Student: What surface does this nanobody cover on its target, YhcF, a bacterial transcriptional regulator of the GntR family?

The target sequence is: MEFRDSQAIYLQIADLVCENILLGKWKANDKILSIRDLAVELEVNPNTVMRSYEHLQGKGIIFQKRGIGYFASEDSTEKIVAVRRDEFLANELPVLFRNLYLLKIDIPELAKRFEVFKQHNFEELTH

The starting nanobody is: DVQLVESGGGLVQAGGSLRVSCAASGRIFLRATVGWFRQAPGKEREFVAAITWGFARTYYADSVKGRFTISRDSAKNTVYLQMNSLKPEDTAVYYCAADDGRSGYRPSGAEGYHYWGQGTQVTVSS

Backbone model:
């Protein structure tokens, strides 16, 4: 498992785009930000955003309509969820479970913490 | 690895303004959040404001909403907290904090932040 603090910037941008899709900020077939507008908003080089969009387009997560812009694919959520769910369950969840066991954190406590996390992190994003 | 250095603290009269800065050395992840916390003598550390690095989404404690503004400058690798309409109860050491971009934590929760600065004193006189 690789630590994300060494991740290339264009992959970090791709992760942000995917997260917006998963959270429903961009729904299926929604127009997403242009390369220029996303580069301005993130304060990054437009060429890096372009590389990120090429990456996402190659995976079928977004698509381009010539002369109009970029759009979230019809099945973007399913594609993102499928790949990331398998990776999470295989690579991250076992590490979490080992730590829960070793640190004696029981499942009811974890469930409570997850409900608080959802309220504070995702409901705050809707504001 | 990120190292955070706060600056800009000082003495100001009630009703006045002050801007504190948090300069980061090292890479801040686009998914990271940078926050300001404060601690007055004899009190617990409390959340003030936070900003996400990528989309610059902002979060404020109710006690400072409308008076404080958090912003970031990616070119300078710096976060600012503009504090207006200062009150004596704003007197505290102000700490800058950042997460490592991995944890998916809430912006107001201090336990989610991995890197902390040394703090800068803000004193508001009556």

Tutor: Mainly a helical patch where the target's Leu16, Leu38 and Leu42 lie among acidic residues such as Asp15, Glu19 and Glu43. All structures and binding changes here are computed rather than measured. Numbering is sequential along each chain, with no antibody scheme. Each step starts from the incumbent, the best design so far.

Student: Does binder Tyr105 to Ile, in CDR3, improve recognition of the target?

Tutor: Yes, predicted recognition improves, and this becomes the incumbent. Tyrosine only grazes target Asn121, whereas Ile105 hydrogen bonds through its backbone to Thr126, in the target's tail. The pose shifts, and binder Thr33, Thr52 and Tyr59 also reach Thr126. The smaller side chain may let the tail settle closer.

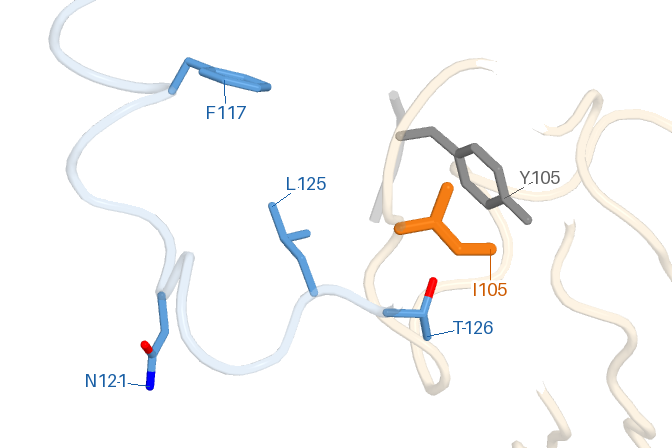
Tyr105 to Ile, with the old side chain gray, the new one orange, and target residues including Asn121 and Thr126 blue. In every panel, a dashed line is a polar contact in that particular model; the discussion ignores those that don't recur across predictions.

Student: What happens to binding with Arg57 to Tyr, in CDR2?

Tutor: It is predicted to weaken, so the incumbent stays. Tyrosine removes a positive charge beside target Lys25 and hydrogen bonds to target Asn20. But the pose shifts, and although binder Arg106 gains target His120, binder Thr33, Thr52 and Tyr59 lose the tail. That loss may outweigh the local relief.

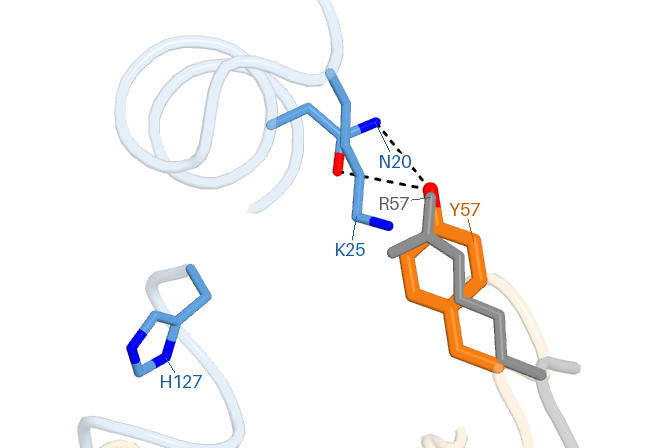
Arg57 to Tyr, with target Asn20, Lys25 and His127.

Student: Is Thr33 to Val, in CDR1, likely to strengthen binding?

Tutor: No, it is expected to weaken it, and Thr33 stays. Valine has a similar shape but no hydroxyl, and the hydrogen bond to target Thr126 disappears. Binder Thr52, Tyr59 and Ile105 lose contacts there too, suggesting that the hydroxyl helps position the tail in this pose.

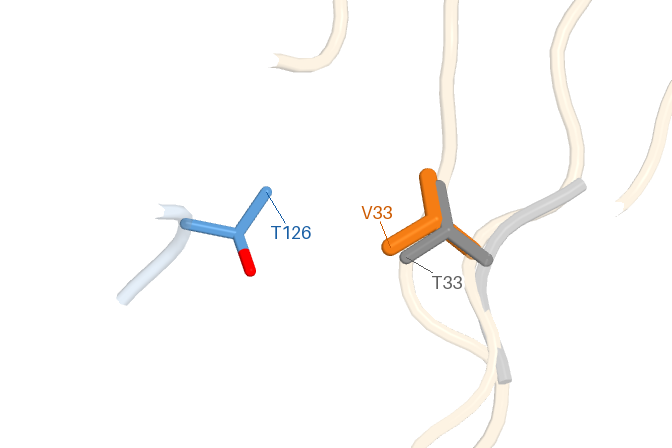
Thr33 to Val, with target Thr126.

Student: Does Gly104 to Val, in CDR3, sacrifice binding strength?

Tutor: Yes, the predicted loss is large, and glycine is kept. It just brushes target Leu125 and Thr126, while the valine variant cannot be placed reliably. Perhaps a side chain lacks room here, or the loop needs a backbone shape that glycine adopts most easily.

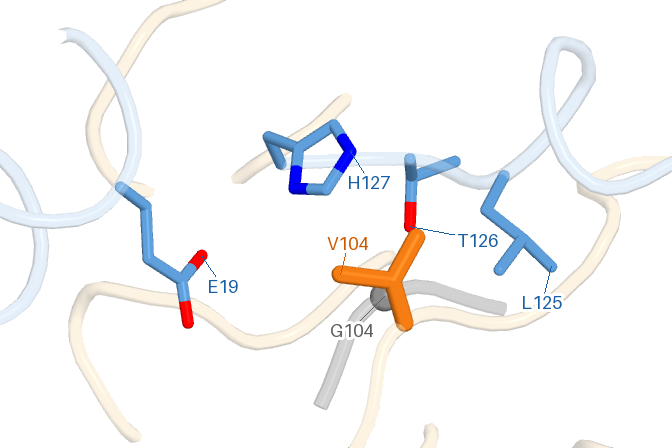
Gly104 to Val, laid onto the incumbent's pose, with target Glu19, Leu125 and Thr126.

Student: Does Phe55 to Asp, in CDR2, confer better recognition?

Tutor: No, computed recognition worsens sharply, so Phe55 remains. Its ring rests against the target's Leu16, Leu38 and Leu42, along with Asn20 and Glu41. With aspartate, no dependable binding arrangement emerges. A short, negative side chain is presumably a poor match for a greasy patch bordered by glutamate.

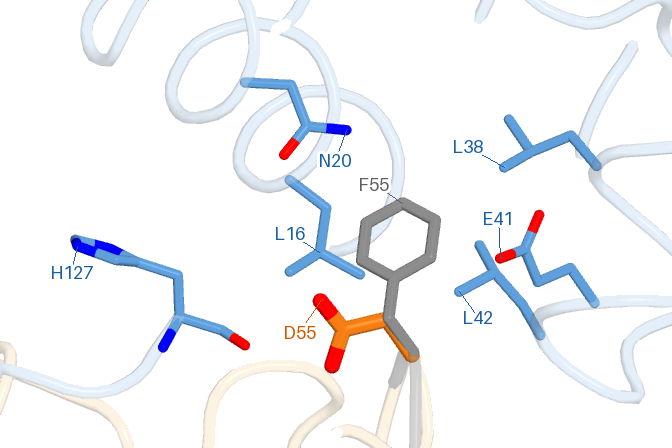
Phe55 to Asp, laid onto the incumbent's pose, with target Leu16, Leu38, Glu41 and Leu42.

Student: What if Arg57 to Tyr comes together with Asp100 to Asn, in CDR3?

Tutor: Modelled binding gets weaker, and neither is kept. Tyr57 leaves target Lys25 for Leu125 and His127, while binder position 100 has no lasting contact before or after. The shifted pose brings binder Phe29 against target Asp5, but again separates binder Thr33, Thr52 and Tyr59 from target Thr126. What asparagine itself contributes is unclear.

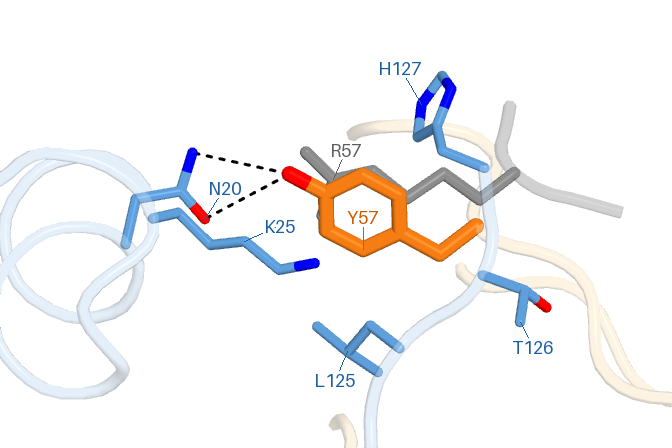
Arg57 to Tyr, with target Lys25, Leu125 and His127.

Student: Is Pro107 to Tyr, in CDR3, likely to tighten binding?

Tutor: No, the prediction is weaker binding, and the incumbent stands. Proline lies against target Thr126, whereas tyrosine only skims target His120, Asn121 and Glu124. The binder moves, and its Thr33, Thr52 and Tyr59 release the tail. The bulky ring seems to disturb one arrangement without supplying another.

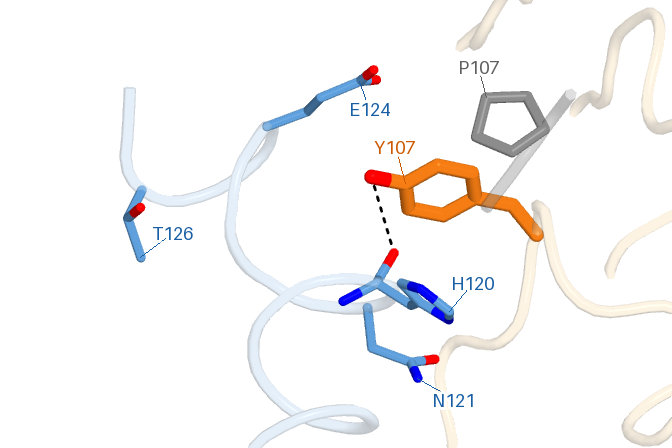
Pro107 to Tyr, with target His120, Asn121, Glu124 and Thr126.

Student: Does pairing Phe29 to Leu, in CDR1, with Gly54 to Val, in CDR2, cost strength?

Tutor: Yes, a great deal of predicted strength, so both are dropped. Phe29 leans on target Gln12, and Gly54 lightly touches target Leu16, Glu41 and Leu42. The variant has no trustworthy pose. Valine might crowd the patch used by binder Phe55, but this step cannot separate the replacements.

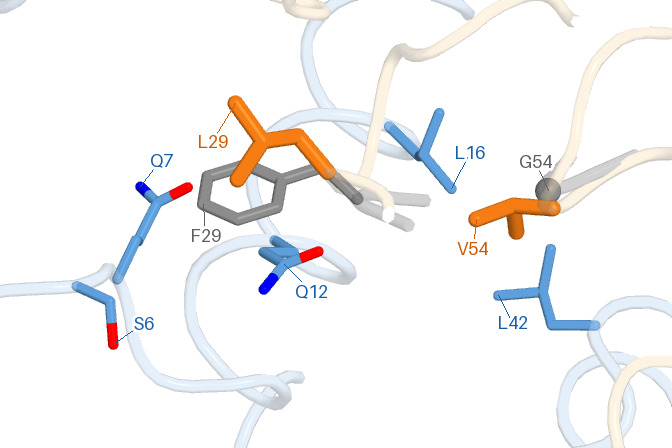
Phe29 to Leu and Gly54 to Val, laid onto the incumbent's pose, with target Gln12, Leu16 and Leu42.

Student: Does Arg31 to Ser, in CDR1, improve recognition?

Tutor: No, predicted recognition is far worse, and arginine stays. Despite the target's like-charged Arg84 nearby, it forms salt bridges with target Asp15 and Glu19 and lies along Leu16. Serine has neither the charge nor the reach, which may explain why the variant finds no convincing placement.

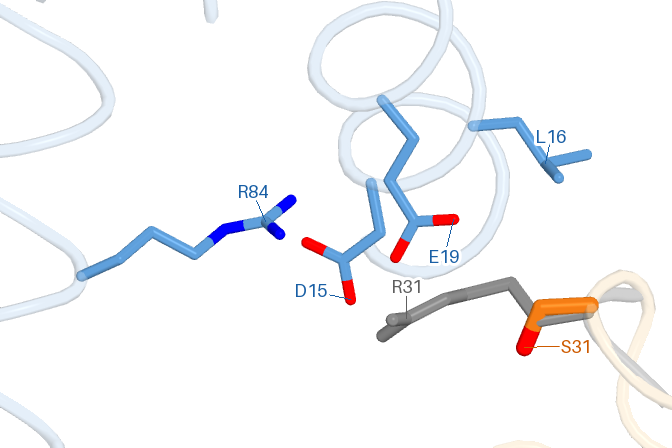
Arg31 to Ser, laid onto the incumbent's pose, with target Asp15, Leu16, Glu19 and Arg84.

Student: What happens with Arg27 to Gln plus Phe29 to Met, both in CDR1?

Tutor: Computed binding improves, and both enter the incumbent. Arg27 rests on target Ile9, whereas Gln27 hydrogen bonds to target Ser6. Met29 keeps phenylalanine's contact with target Gln12. A neutral amide and a flexible nonpolar chain may suit this edge of the site, though neither can take the credit alone.

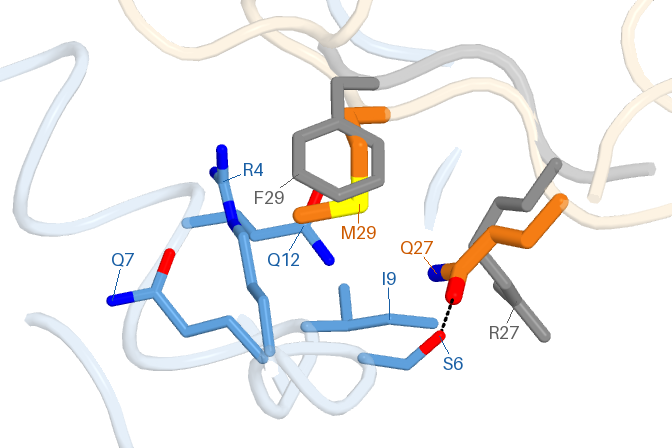
Arg27 to Gln and Phe29 to Met, with target Ser6, Ile9 and Gln12.

Student: Is Gly104 to Leu likely to strengthen binding?

Tutor: No, it is expected to weaken it greatly, and it is discarded. Glycine again sits just within reach of target Leu125 and Thr126, and leucine leaves the pose unresolved. Leucine branches farther from the backbone than valine, so the difficulty probably goes beyond valine's particular shape.

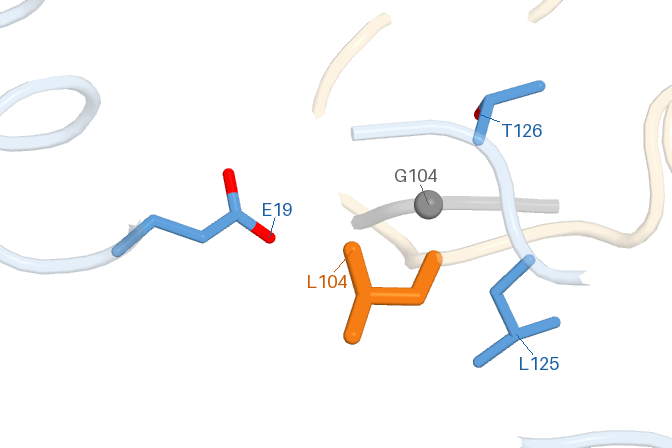
Gly104 to Leu, laid onto the incumbent's pose, with target Glu19, Leu125 and Thr126.

Student: Does Leu30 to Pro, in CDR1, together with Gly104 to Arg, sacrifice strength?

Tutor: Yes, modelled strength falls, and neither carries forward. Leu30 nestles against target Gln12, Leu16 and Val44, with a backbone hydrogen bond to Gln12. The variant adopts a different pose: Pro30 grazes target Leu33 and Asp37, while Arg104 bonds to the backbone of target Glu41 and forms a salt bridge with Glu43. Proline's missing amide hydrogen, bulk at position 104, or both could disfavor the earlier pose.

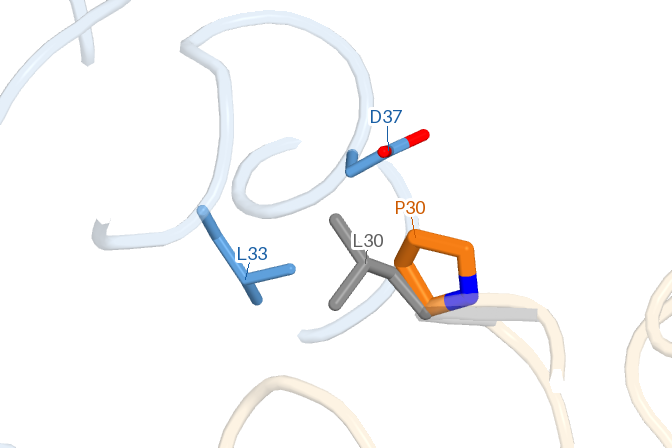
Leu30 to Pro, with the old binder laid onto the new pose, and target Leu33 and Asp37.

Student: Does Arg57 to Tyr improve recognition now that Gln27 and Met29 are present?

Tutor: No, predicted recognition worsens, so Arg57 stays. Here arginine touches target Lys25 and hydrogen bonds to His127, while tyrosine keeps only Lys25. Binder Thr33 and Ile105 lose hydrogen bonds to target Thr126, as does binder Arg72 to target Glu41. Each time tyrosine appears here, contacts with Thr126 suffer.

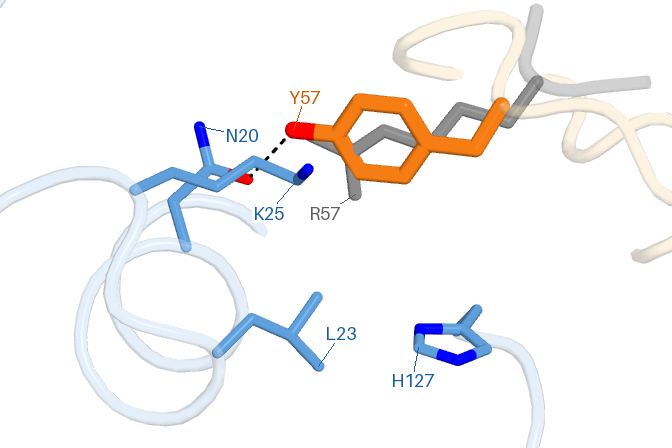
Arg57 to Tyr, with target Asn20, Leu23, Lys25 and His127.

Student: What happens if we go with Gly104 to Val on this incumbent?

Tutor: Predicted binding gets much weaker, and glycine remains. Its light touch on target Leu125 and Thr126 again gives way to an uncertain pose. A residue can apparently matter a great deal while making very little contact.

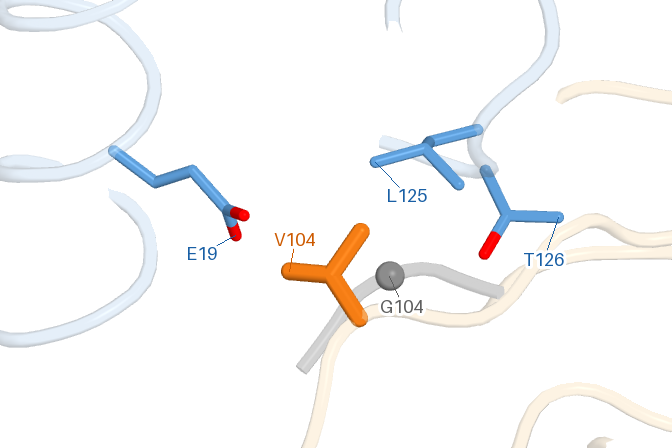
Gly104 to Val, laid onto the incumbent's pose, with target Glu19, Leu125 and Thr126.

Student: Is Pro107 to Gly likely to strengthen binding?

Tutor: Yes, that is the prediction, and it joins the incumbent. Glycine gives up proline's contact with target Thr126 and only brushes His120, Asn121 and Phe122. The pose shifts, however, and binder Phe47, Ala50 and Tyr59 close around target Phe122. Binder Thr33 loses Thr126, and binder Arg31 loses its salt bridge to target Glu19. Unlike tyrosine, glycine may leave room to bury the Phe122 ring, repaying those losses.

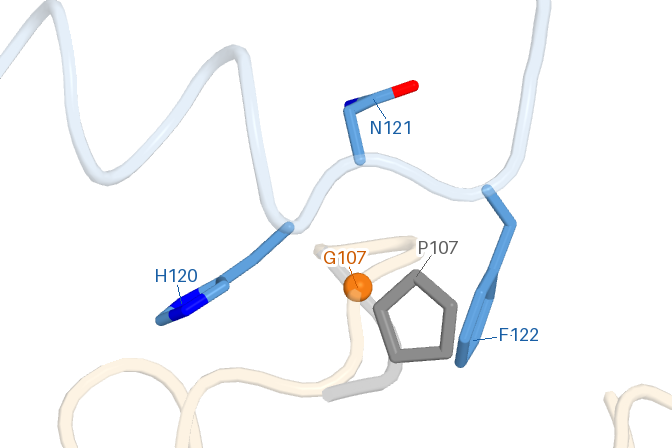
Pro107 to Gly, with the old binder laid onto the new pose, and target His120, Asn121 and Phe122.

Student: Which design is best overall?

Tutor: The one combining Arg27 to Gln, Phe29 to Met, Tyr105 to Ile and Pro107 to Gly. It is predicted to bind far better than the start, with moderate confidence in its interface.

Its sequence is: DVQLVESGGGLVQAGGSLRVSCAASGQIMLRATVGWFRQAPGKEREFVAAITWGFARTYYADSVKGRFTISRDSAKNTVYLQMNSLKPEDTAVYYCAADDGRSGIRGSGAEGYHYWGQGTQVTVSS

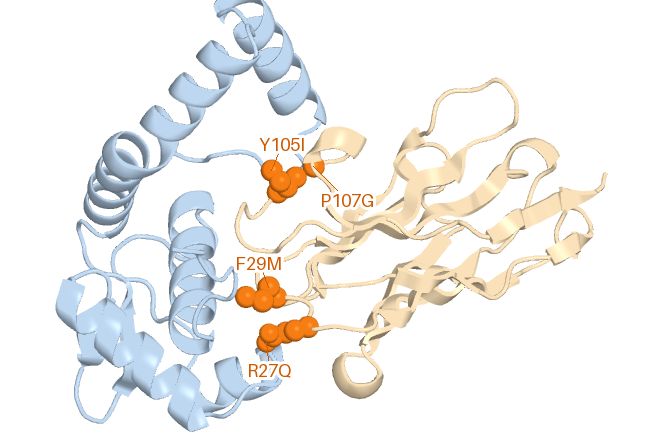
The final complex, with the target pale blue, the binder pale orange, and side chains that differ from the start as orange spheres.

Student: So what does this target want from a binder?

Tutor: On the helical patch, the predictions favor a large hydrophobic residue, Phe55, over the target's leucines, and a long positive one, Arg31, beside target Asp15. Binder Met29 and Leu30 cover target Gln12, and framework Arg72 and Ser74 engage target Glu43, though no step isolates their contributions.

They also favor a hold on the target's tail. In the final pose, binder Phe47, Ala50 and Tyr59 give target Phe122 a nonpolar seat, binder Arg106 bridges target Glu19 and Glu123, and binder Ser108 hydrogen bonds to target His120. Glycine is preferred at binder positions 104 and 107, and isoleucine at 105.

In the binder, they disfavor bulk at 104, tyrosine at 57 or 107, aspartate at 55, serine at 31 and, at least while target Thr126 is held, valine at 33.